Substitutions in a Minibinder Directed at NrdI

The target is the protein NrdI from the Terrabacteria group, or possibly one domain of it. NrdI is a flavodoxin-like partner of class Ib ribonucleotide reductases.

Target sequence: MLIVYASKTGNVERFVRKLPAPRLLRICTGEEEVSEPCVLLTYTTGLGQVPPEVERFARRNQTHIRAVAASGNRNWGSNYAKAADRLAASFGFKVIHKFELSGRTEDVTRFWEGVRALALPRA

Starting binder, 85 residues: MSLTEQILRTLRLIREFGGDIDLMLPVEGEPGKPYAAEVTQREDGSLDIEIMSLDPELLTPERVAEVARRVRDEVRYVLEHLLNQ

Predicted structure:
Amino acid sequence: MLIVYASKTGNVERFVRKLPAPRLLRICTGEEEVSEPCVLLTYTTGLGQVPPEVERFARRNQTHIRAVAASGNRNWGSNYAKAADRLAASFGFKVIHKFELSGRTEDVTRFWEGVRALALPRA
Amino acid sequence: MSLTEQILRTLRLIREFGGDIDLMLPVEGEPGKPYAAEVTQREDGSLDIEIMSLDPELLTPERVAEVARRVRDEVRYVLEHLLNQ
């Protein structure tokens, strides 16, 4: 599963580097195109917004995006990692994980379990 | 949670995870309309502060300057006095 990610301050970059042998694509402009299933991993801007480059990528590639996850900071309360929730509301993506900053080992485990579950048959 | 506690909590997380100081802080303004303050530390140790709001009426020069001063003073205080306890 391709992991497509955006990182402004290095938090998401550090998180994806903890994954076991991931296939990665970094969003730079939001005009990147994918031709395979992917999971979108974003940061959250101040005031709980989706980064502009991430929104652009999602609009361009929405048929390939199987799920989203987001980094945030719990100091923001209801806006914590809200970029994932906004993407879910706008595009119908499943939210598989939220974590703070660069994430703990448990966040890596939970995220990766969520990614692997996307390939499993459903009853 | 106070601004002091939010700054300290976030700085401790950054120390645990690694990376440069880059804080995104909710700062009280009018009810339901917080400012976002982004604080980065330059190589010389000085603080660069950007103040944002979804309501343009909250971004007058006077309001922005006051929020930025308050944030700068508090981040400096936490860095100098609280972080290494």
């Amino acid at each position: 599963m391709l992991i497509v990610y955006a990182s402004k301050t290095g938090n998401v970059e550090r998180f994806v580097r903890k994954l076991p042998a991931p296939r990665l694509l970094r969003i730079c402009t939001g005009e990147e195109e994918v031709s395979e299933p992917c999971v979108l991993l974003t940061y959250t801007t101040g005031l709980g917004q989706v980064p502009p480059e991430v929104e652009r990528f999602a609009r361009r590639n929405q048929t390939h995006i199987r799920a989203v996850a987001a980094s945030g900071n719990r100091n923001w309360g209801s806006n914590y990692a809200k970029a994932a929730d906004r993407l879910a509301a706008s595009f119908g993506f499943k939210v598989i994980h939220k974590f703070e900053l660069s994430g703990r080992t448990e966040d890596v485990t939970r995220f990766w379990e969520g990614v692997r579950a996307l390939a499993l048959p459903r009853a | 949670m106070s601004l002091t506690e939010q700054i300290l909590r976030t700085l401790r997380l950054i120390r645990e995870f690694g990376g440069d100081i880059d804080l995104m802080l909710p700062v009280e303004g009018e009810p339901g309309k917080p400012y976002a303050a982004e604080v980065t530390q330059r190589e010389d140790g000085s603080l660069d502060i950007e103040i944002m709001s979804l309501d343009p009426e909250l971004l007058t020069p006077e309001r922005v300057a006051e929020v930025a001063r308050r944030v700068r003073d508090e981040v400096r205080y936490v860095l100098e006095h609280l972080l290494n306890q």

The site consists mainly of the target's loops at Lys8–Thr9, Gly46–Gln49 and Leu101–Arg104, together with Glu100 and the stretch from Asn73 to Trp76. The binder faces it with its first helix and two strands. All structures and binding outcomes described here are computer predictions, not measurements.

1. The first candidate carries isoleucine in place of Ala36 and tyrosine in place of Leu54. Together they are predicted to decrease affinity sharply. In the starting design, Ala36 fits against the target's Gly46, Leu47 and Trp76, and Leu54 rests on Leu47. The candidate has no reliable bound arrangement; either larger side chain could crowd this patch.

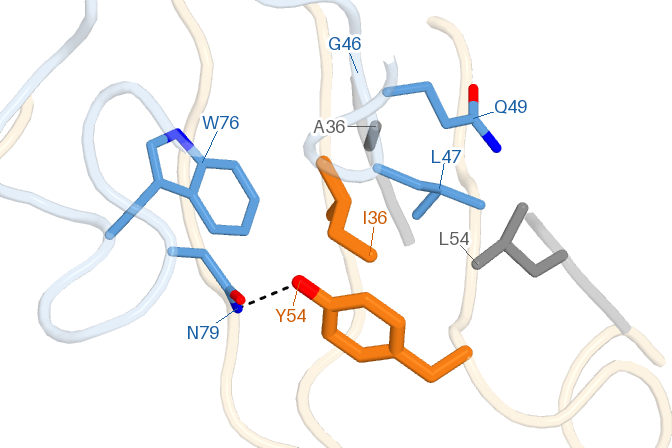
Isoleucine in place of Ala36 and tyrosine in place of Leu54 near the target's Gly46, Leu47 and Trp76, with old side chains gray, new ones orange and target residues blue. In every panel, a dashed line is a polar contact in that particular model; some don't hold up in repeat predictions, and the text doesn't count them.

2. With glycine in place of Leu13 and valine in place of Leu54, the predicted change in binding is a large decrease. The leucines originally cover the target's Leu101 and Leu47, respectively, and the candidate cannot be placed with confidence. Both substitutions remove nonpolar surface, and glycine may also loosen the first helix.

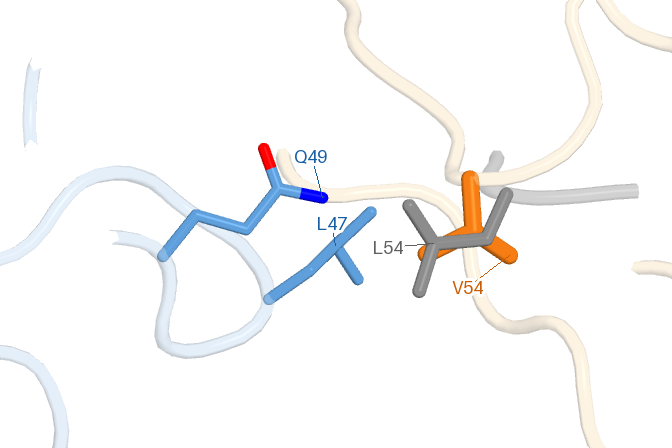
Valine in place of Leu54, with the target's Leu47 and Gln49.

3. Against the best design so far, the candidate with arginine in place of Pro34 loses heavily on predicted affinity. The proline only grazes the target's Leu47, yet no dependable complex emerges without it. So slight a contact explains little; the ring may instead hold the binder's loop in shape.

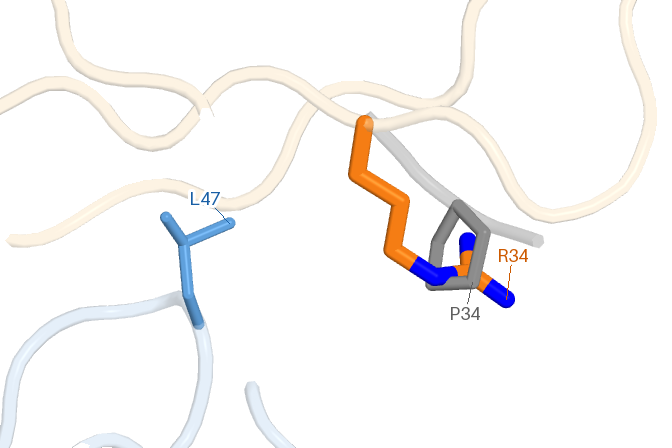
Arginine in place of Pro34, beside the target's Leu47.

4. Isoleucine in place of Leu25, on the binder's first strand, is expected to decrease affinity. Both isomers make only marginal contact with the target's Trp76, so the contacts do not account for the difference.

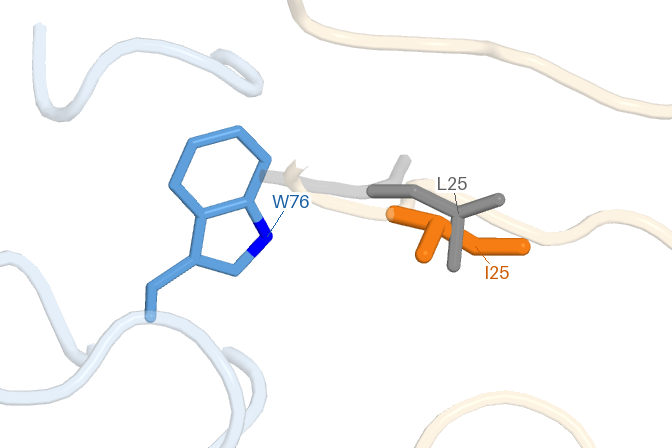
Isoleucine in place of Leu25, beside the target's Trp76.

5. For lysine in place of Arg9 and glycine in place of Leu13, the computed result is a steep drop in binding. Arg9 forms a salt bridge with the target's Glu100, although it lies near the like-charged Arg74, and Leu13 contacts Leu101. The candidate's position on the target is uncertain. Both candidates containing Gly13 fare badly, which casts suspicion on it, but neither tests it alone.

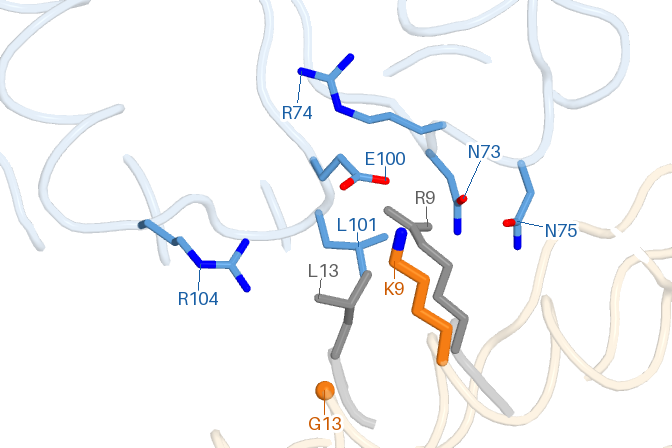
Lysine in place of Arg9 and glycine in place of Leu13, laid onto the earlier design's pose, with the target's Arg74, Glu100 and Leu101.

6. The candidate with arginine in place of Met24 loses to the best design so far on modelled affinity. Methionine lies against the target's Gly46 and Trp76. Arginine keeps the backbone hydrogen bond to Trp76 and adds a bond to the backbone of the target's Thr44, while the binder's Asp22 gains one to Thr9. However, it gives up the packing and brings positive charge near the target's Lys8, costs that probably outweigh the new bonds.

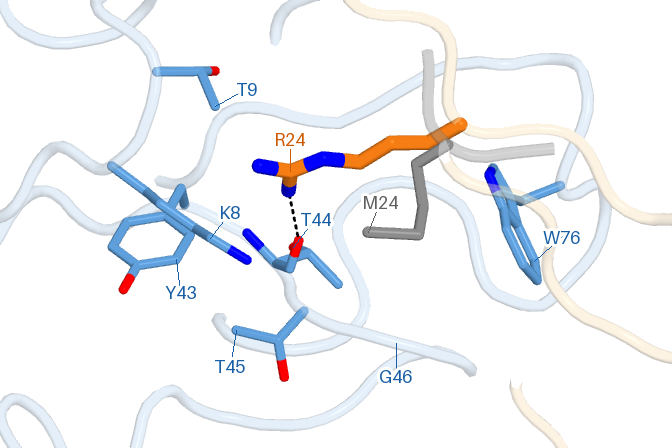
Arginine in place of Met24, with the target's Lys8, Thr44, Gly46 and Trp76.

7. Methionine in place of Pro34, combined with phenylalanine in place of Ser53, is predicted to decrease affinity greatly. Both original loop residues merely brush the target's Leu47, and the candidate finds no convincing binding position. The result fits a structural role for the proline, though the bulky phenylalanine could also be responsible.

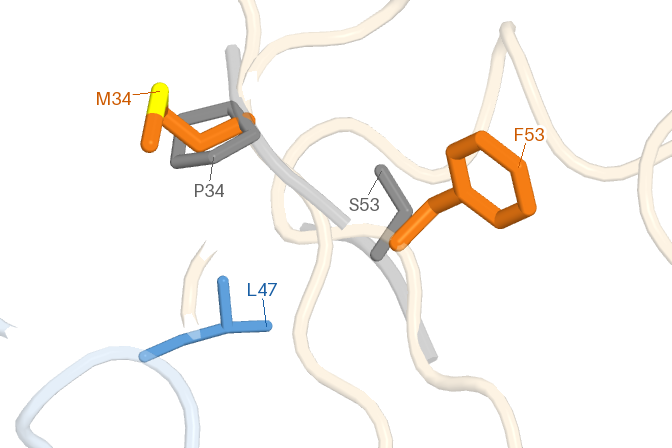
Methionine in place of Pro34 and phenylalanine in place of Ser53, laid onto the earlier design's pose, near the target's Leu47.

8. With glutamine in place of Phe17 and asparagine in place of Asp22, the predicted change in binding is an increase. Phenylalanine lies along the target's Leu101 to Arg104. Glutamine retains contact with Ser102 and Gly103 and forms hydrogen bonds to the backbone of Glu100 and Ser102, which a phenyl ring cannot do. Asn22 touches the target's Thr9 as aspartate did. The new bonds are a plausible cause, but the two substitutions are not tested apart. Both are carried forward.

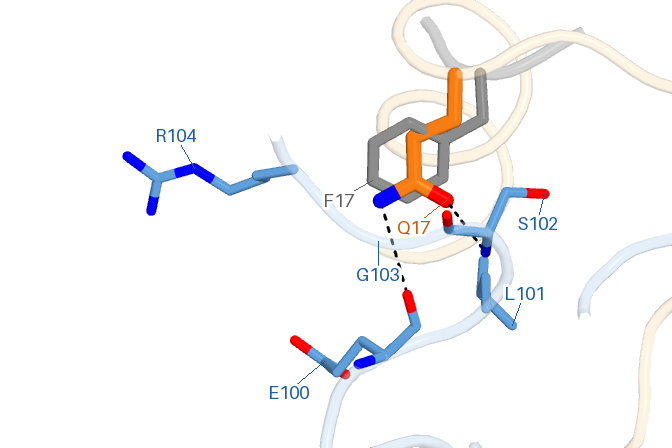
Glutamine in place of Phe17, with the target's Glu100 to Arg104.

9. Against this new best design, the candidate with lysine in place of Leu25 and phenylalanine in place of Leu54 loses by a wide margin on predicted affinity. Leu25 hardly reaches the target's Trp76, whereas Leu54 sits directly on Leu47; no trustworthy complex is obtained after the exchange. Tyrosine, valine and phenylalanine at position 54 all accompany large losses, though always alongside another substitution.

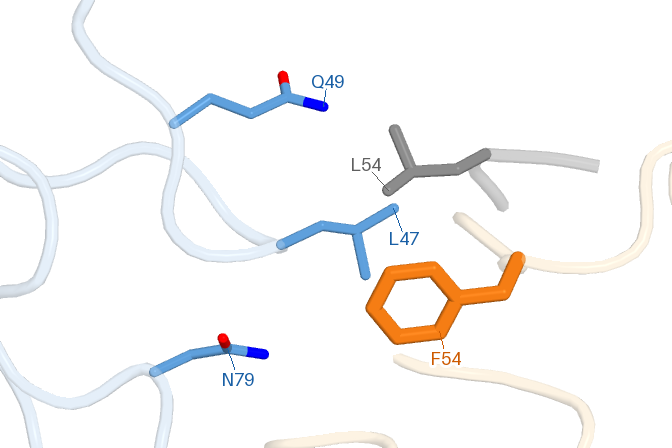
Phenylalanine in place of Leu54, with the target's Leu47, Gln49 and Asn79.

10. Isoleucine in place of Leu25 and lysine in place of Tyr35 are together expected to decrease affinity markedly. Before and after, position 25 skims the target's Trp76, and position 35 skims Leu47 and Trp76, so the contacts offer no explanation. Isoleucine alone was unfavorable in candidate 4, and losing the tyrosine may further disturb the binder's own packing.

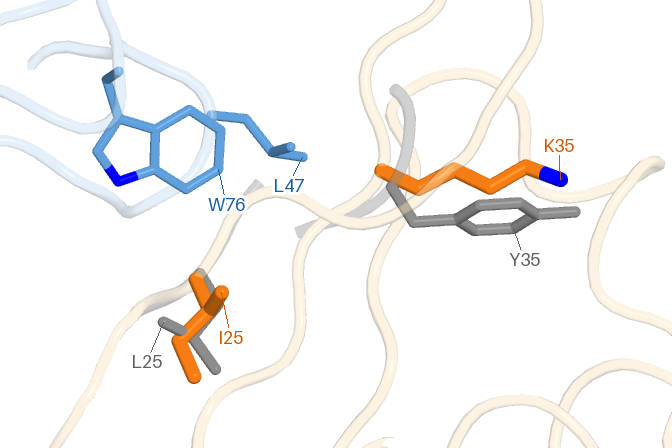
Isoleucine in place of Leu25 and lysine in place of Tyr35, with the target's Leu47 and Trp76.

11. For glycine in place of Ile21 and tyrosine in place of Asn22, the modelled change in binding is a large decrease. Position 21 has no lasting target contact in either form, and tyrosine meets the target's Thr9 as asparagine does. The binder's Arg9 even gains hydrogen bonds to the target's Asn73 and Asn75. The cost may therefore be internal, with glycine leaving the loop before the first strand poorly supported.

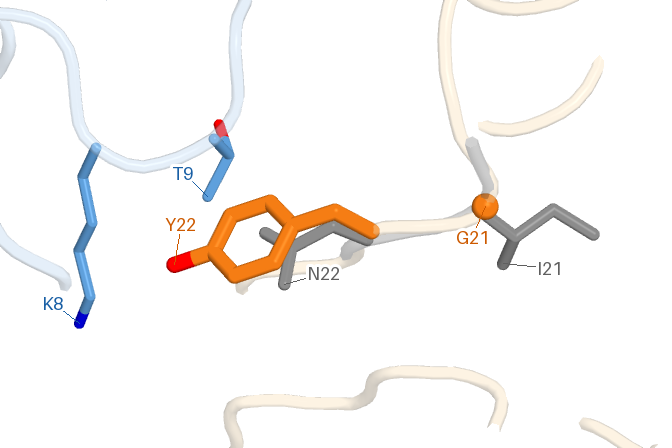
Glycine in place of Ile21 and tyrosine in place of Asn22, with the target's Lys8 and Thr9.

12. The candidate with glutamine in place of Leu25 wins decisively on predicted affinity against the best design so far. Where leucine only grazes the target's Trp76, glutamine forms a hydrogen bond with Asn75. The binder's Arg9 also bonds to Asn73 and Asn75 and no longer lies close to the target's Arg74. Because those arginine bonds also appear in candidate 11, the pairing of the new amide with Asn75 is the likelier explanation. Gln25 is carried forward.

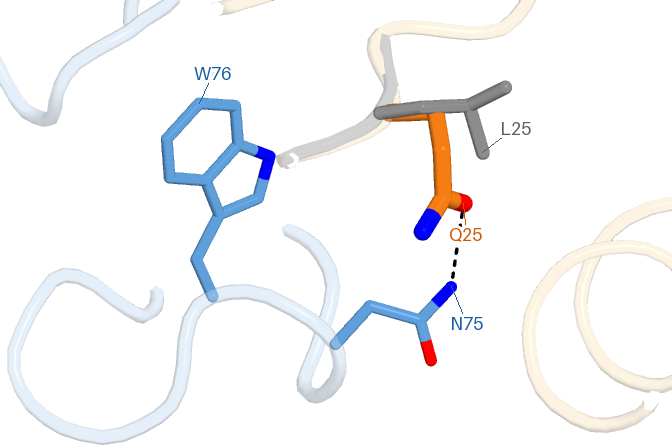
Glutamine in place of Leu25, with the target's Asn75 and Trp76.

13. Phenylalanine in place of Leu13, with aspartate in place of Glu38, is predicted to decrease affinity. Aspartate preserves the salt bridge to the target's Lys8. Phenylalanine keeps the contact with Leu101 and extends to Gly103 and Arg104, but the binder's Gln17 loses its bond to Ser102 and its packing against Ser102 and Gly103. The ring may displace this neighbor one helical turn away, although the shorter acid could contribute.

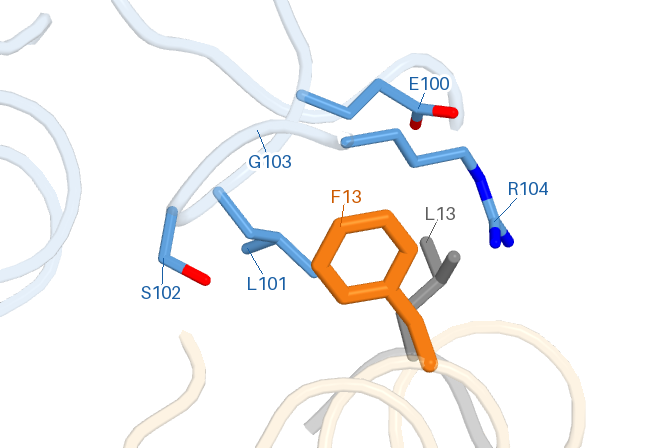
Phenylalanine in place of Leu13, with the target's Glu100 to Arg104.

14. With valine in place of Gln6, the computed change in binding is a large decrease. Valine retains both the backbone hydrogen bond and the packing against the target's Asn75, yet the bond between the binder's Gln25 and Asn75 disappears. Gln6 may help position these polar partners in a way that a short, branched side chain cannot.

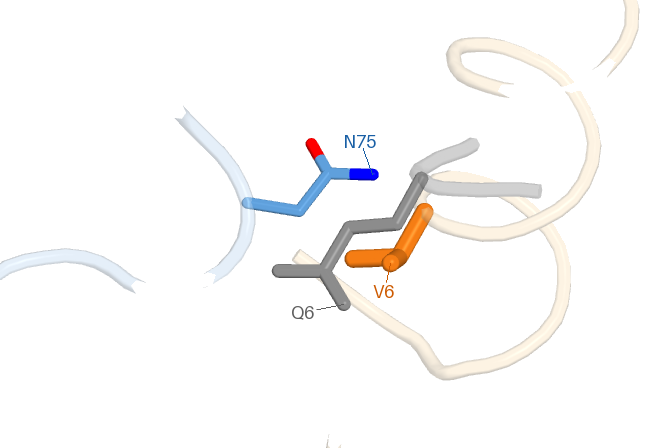
Valine in place of Gln6, beside the target's Asn75.

15. The candidate with glutamine in place of Glu16 roughly ties with the best design so far on predicted affinity. Glu16 forms a salt bridge with the target's Arg104 in the starting design, but by now scarcely touches it, and glutamine makes no steady contact. The charge thus seems dispensable at this stage. The substitution is not retained.

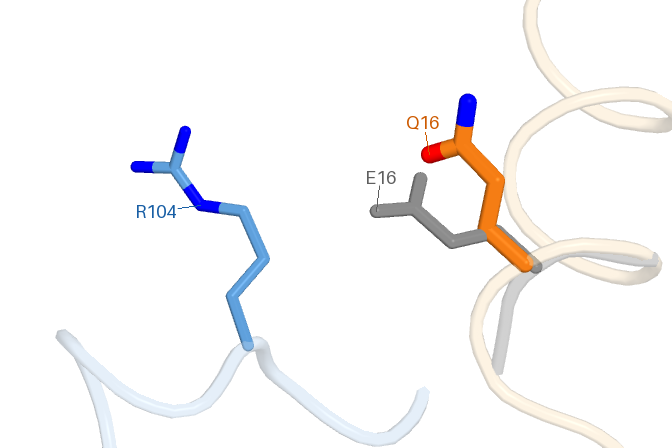
Glutamine in place of Glu16, near the target's Arg104.

16. Lysine in place of Pro26 is expected to decrease affinity. Proline nestles against the target's Asn75 and Trp76, whereas lysine contacts only Trp76. The binder's Gln25 again loses its bond to Asn75, and its Arg9 returns to the vicinity of the target's Arg74. The rigid proline probably keeps the neighboring glutamine aligned.

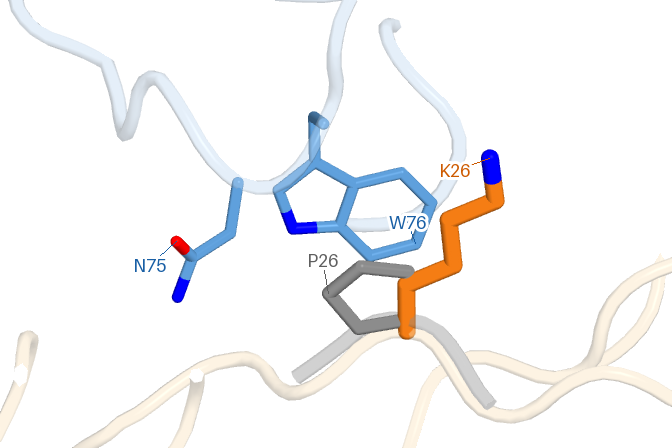
Lysine in place of Pro26, with the target's Asn75 and Trp76.

The best design overall is candidate 12, which differs from the start by Gln17, Asn22 and Gln25. Its interface is modelled with confidence, and its predicted binding is far stronger than that of the starting design.

Final binder: MSLTEQILRTLRLIREQGGDINLMQPVEGEPGKPYAAEVTQREDGSLDIEIMSLDPELLTPERVAEVARRVRDEVRYVLEHLLNQ

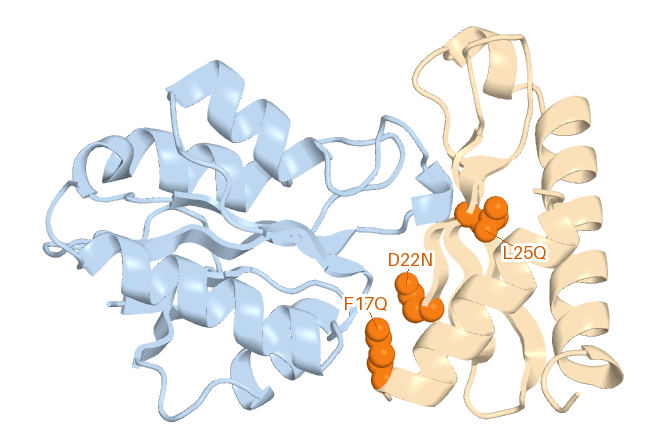
The final complex, with the target pale blue, the binder pale orange and the side chains that differ from the start shown as orange spheres.

The predictions favor a binder that surrounds the target's Asn73 and Asn75 with hydrogen-bonding partners: Gln6, Arg9, Thr10 and especially Gln25, with Pro26 beside it. They also favor Gln17, which bonds to the backbone of the target's Glu100 and Ser102, in combination with Asn22. The binder's Arg9 and Glu38 supply complementary charges to the target's Glu100 and Lys8.

The remaining contacts appear to call for nonpolar side chains of closely matched size: Met24 and Ala36 against the target's Gly46 and Trp76, Leu54 against Leu47, and Leu13 against Leu101. The evidence for positions 13, 36 and 54 comes only from paired substitutions. The predictions argue against positive charge near the target's Lys8, against changes that disrupt the bonds of the binder's Gln17 or Gln25, and against replacing its Pro34 or, less certainly, Ile21 and Tyr35, which may support the fold while making little or no contact with the target.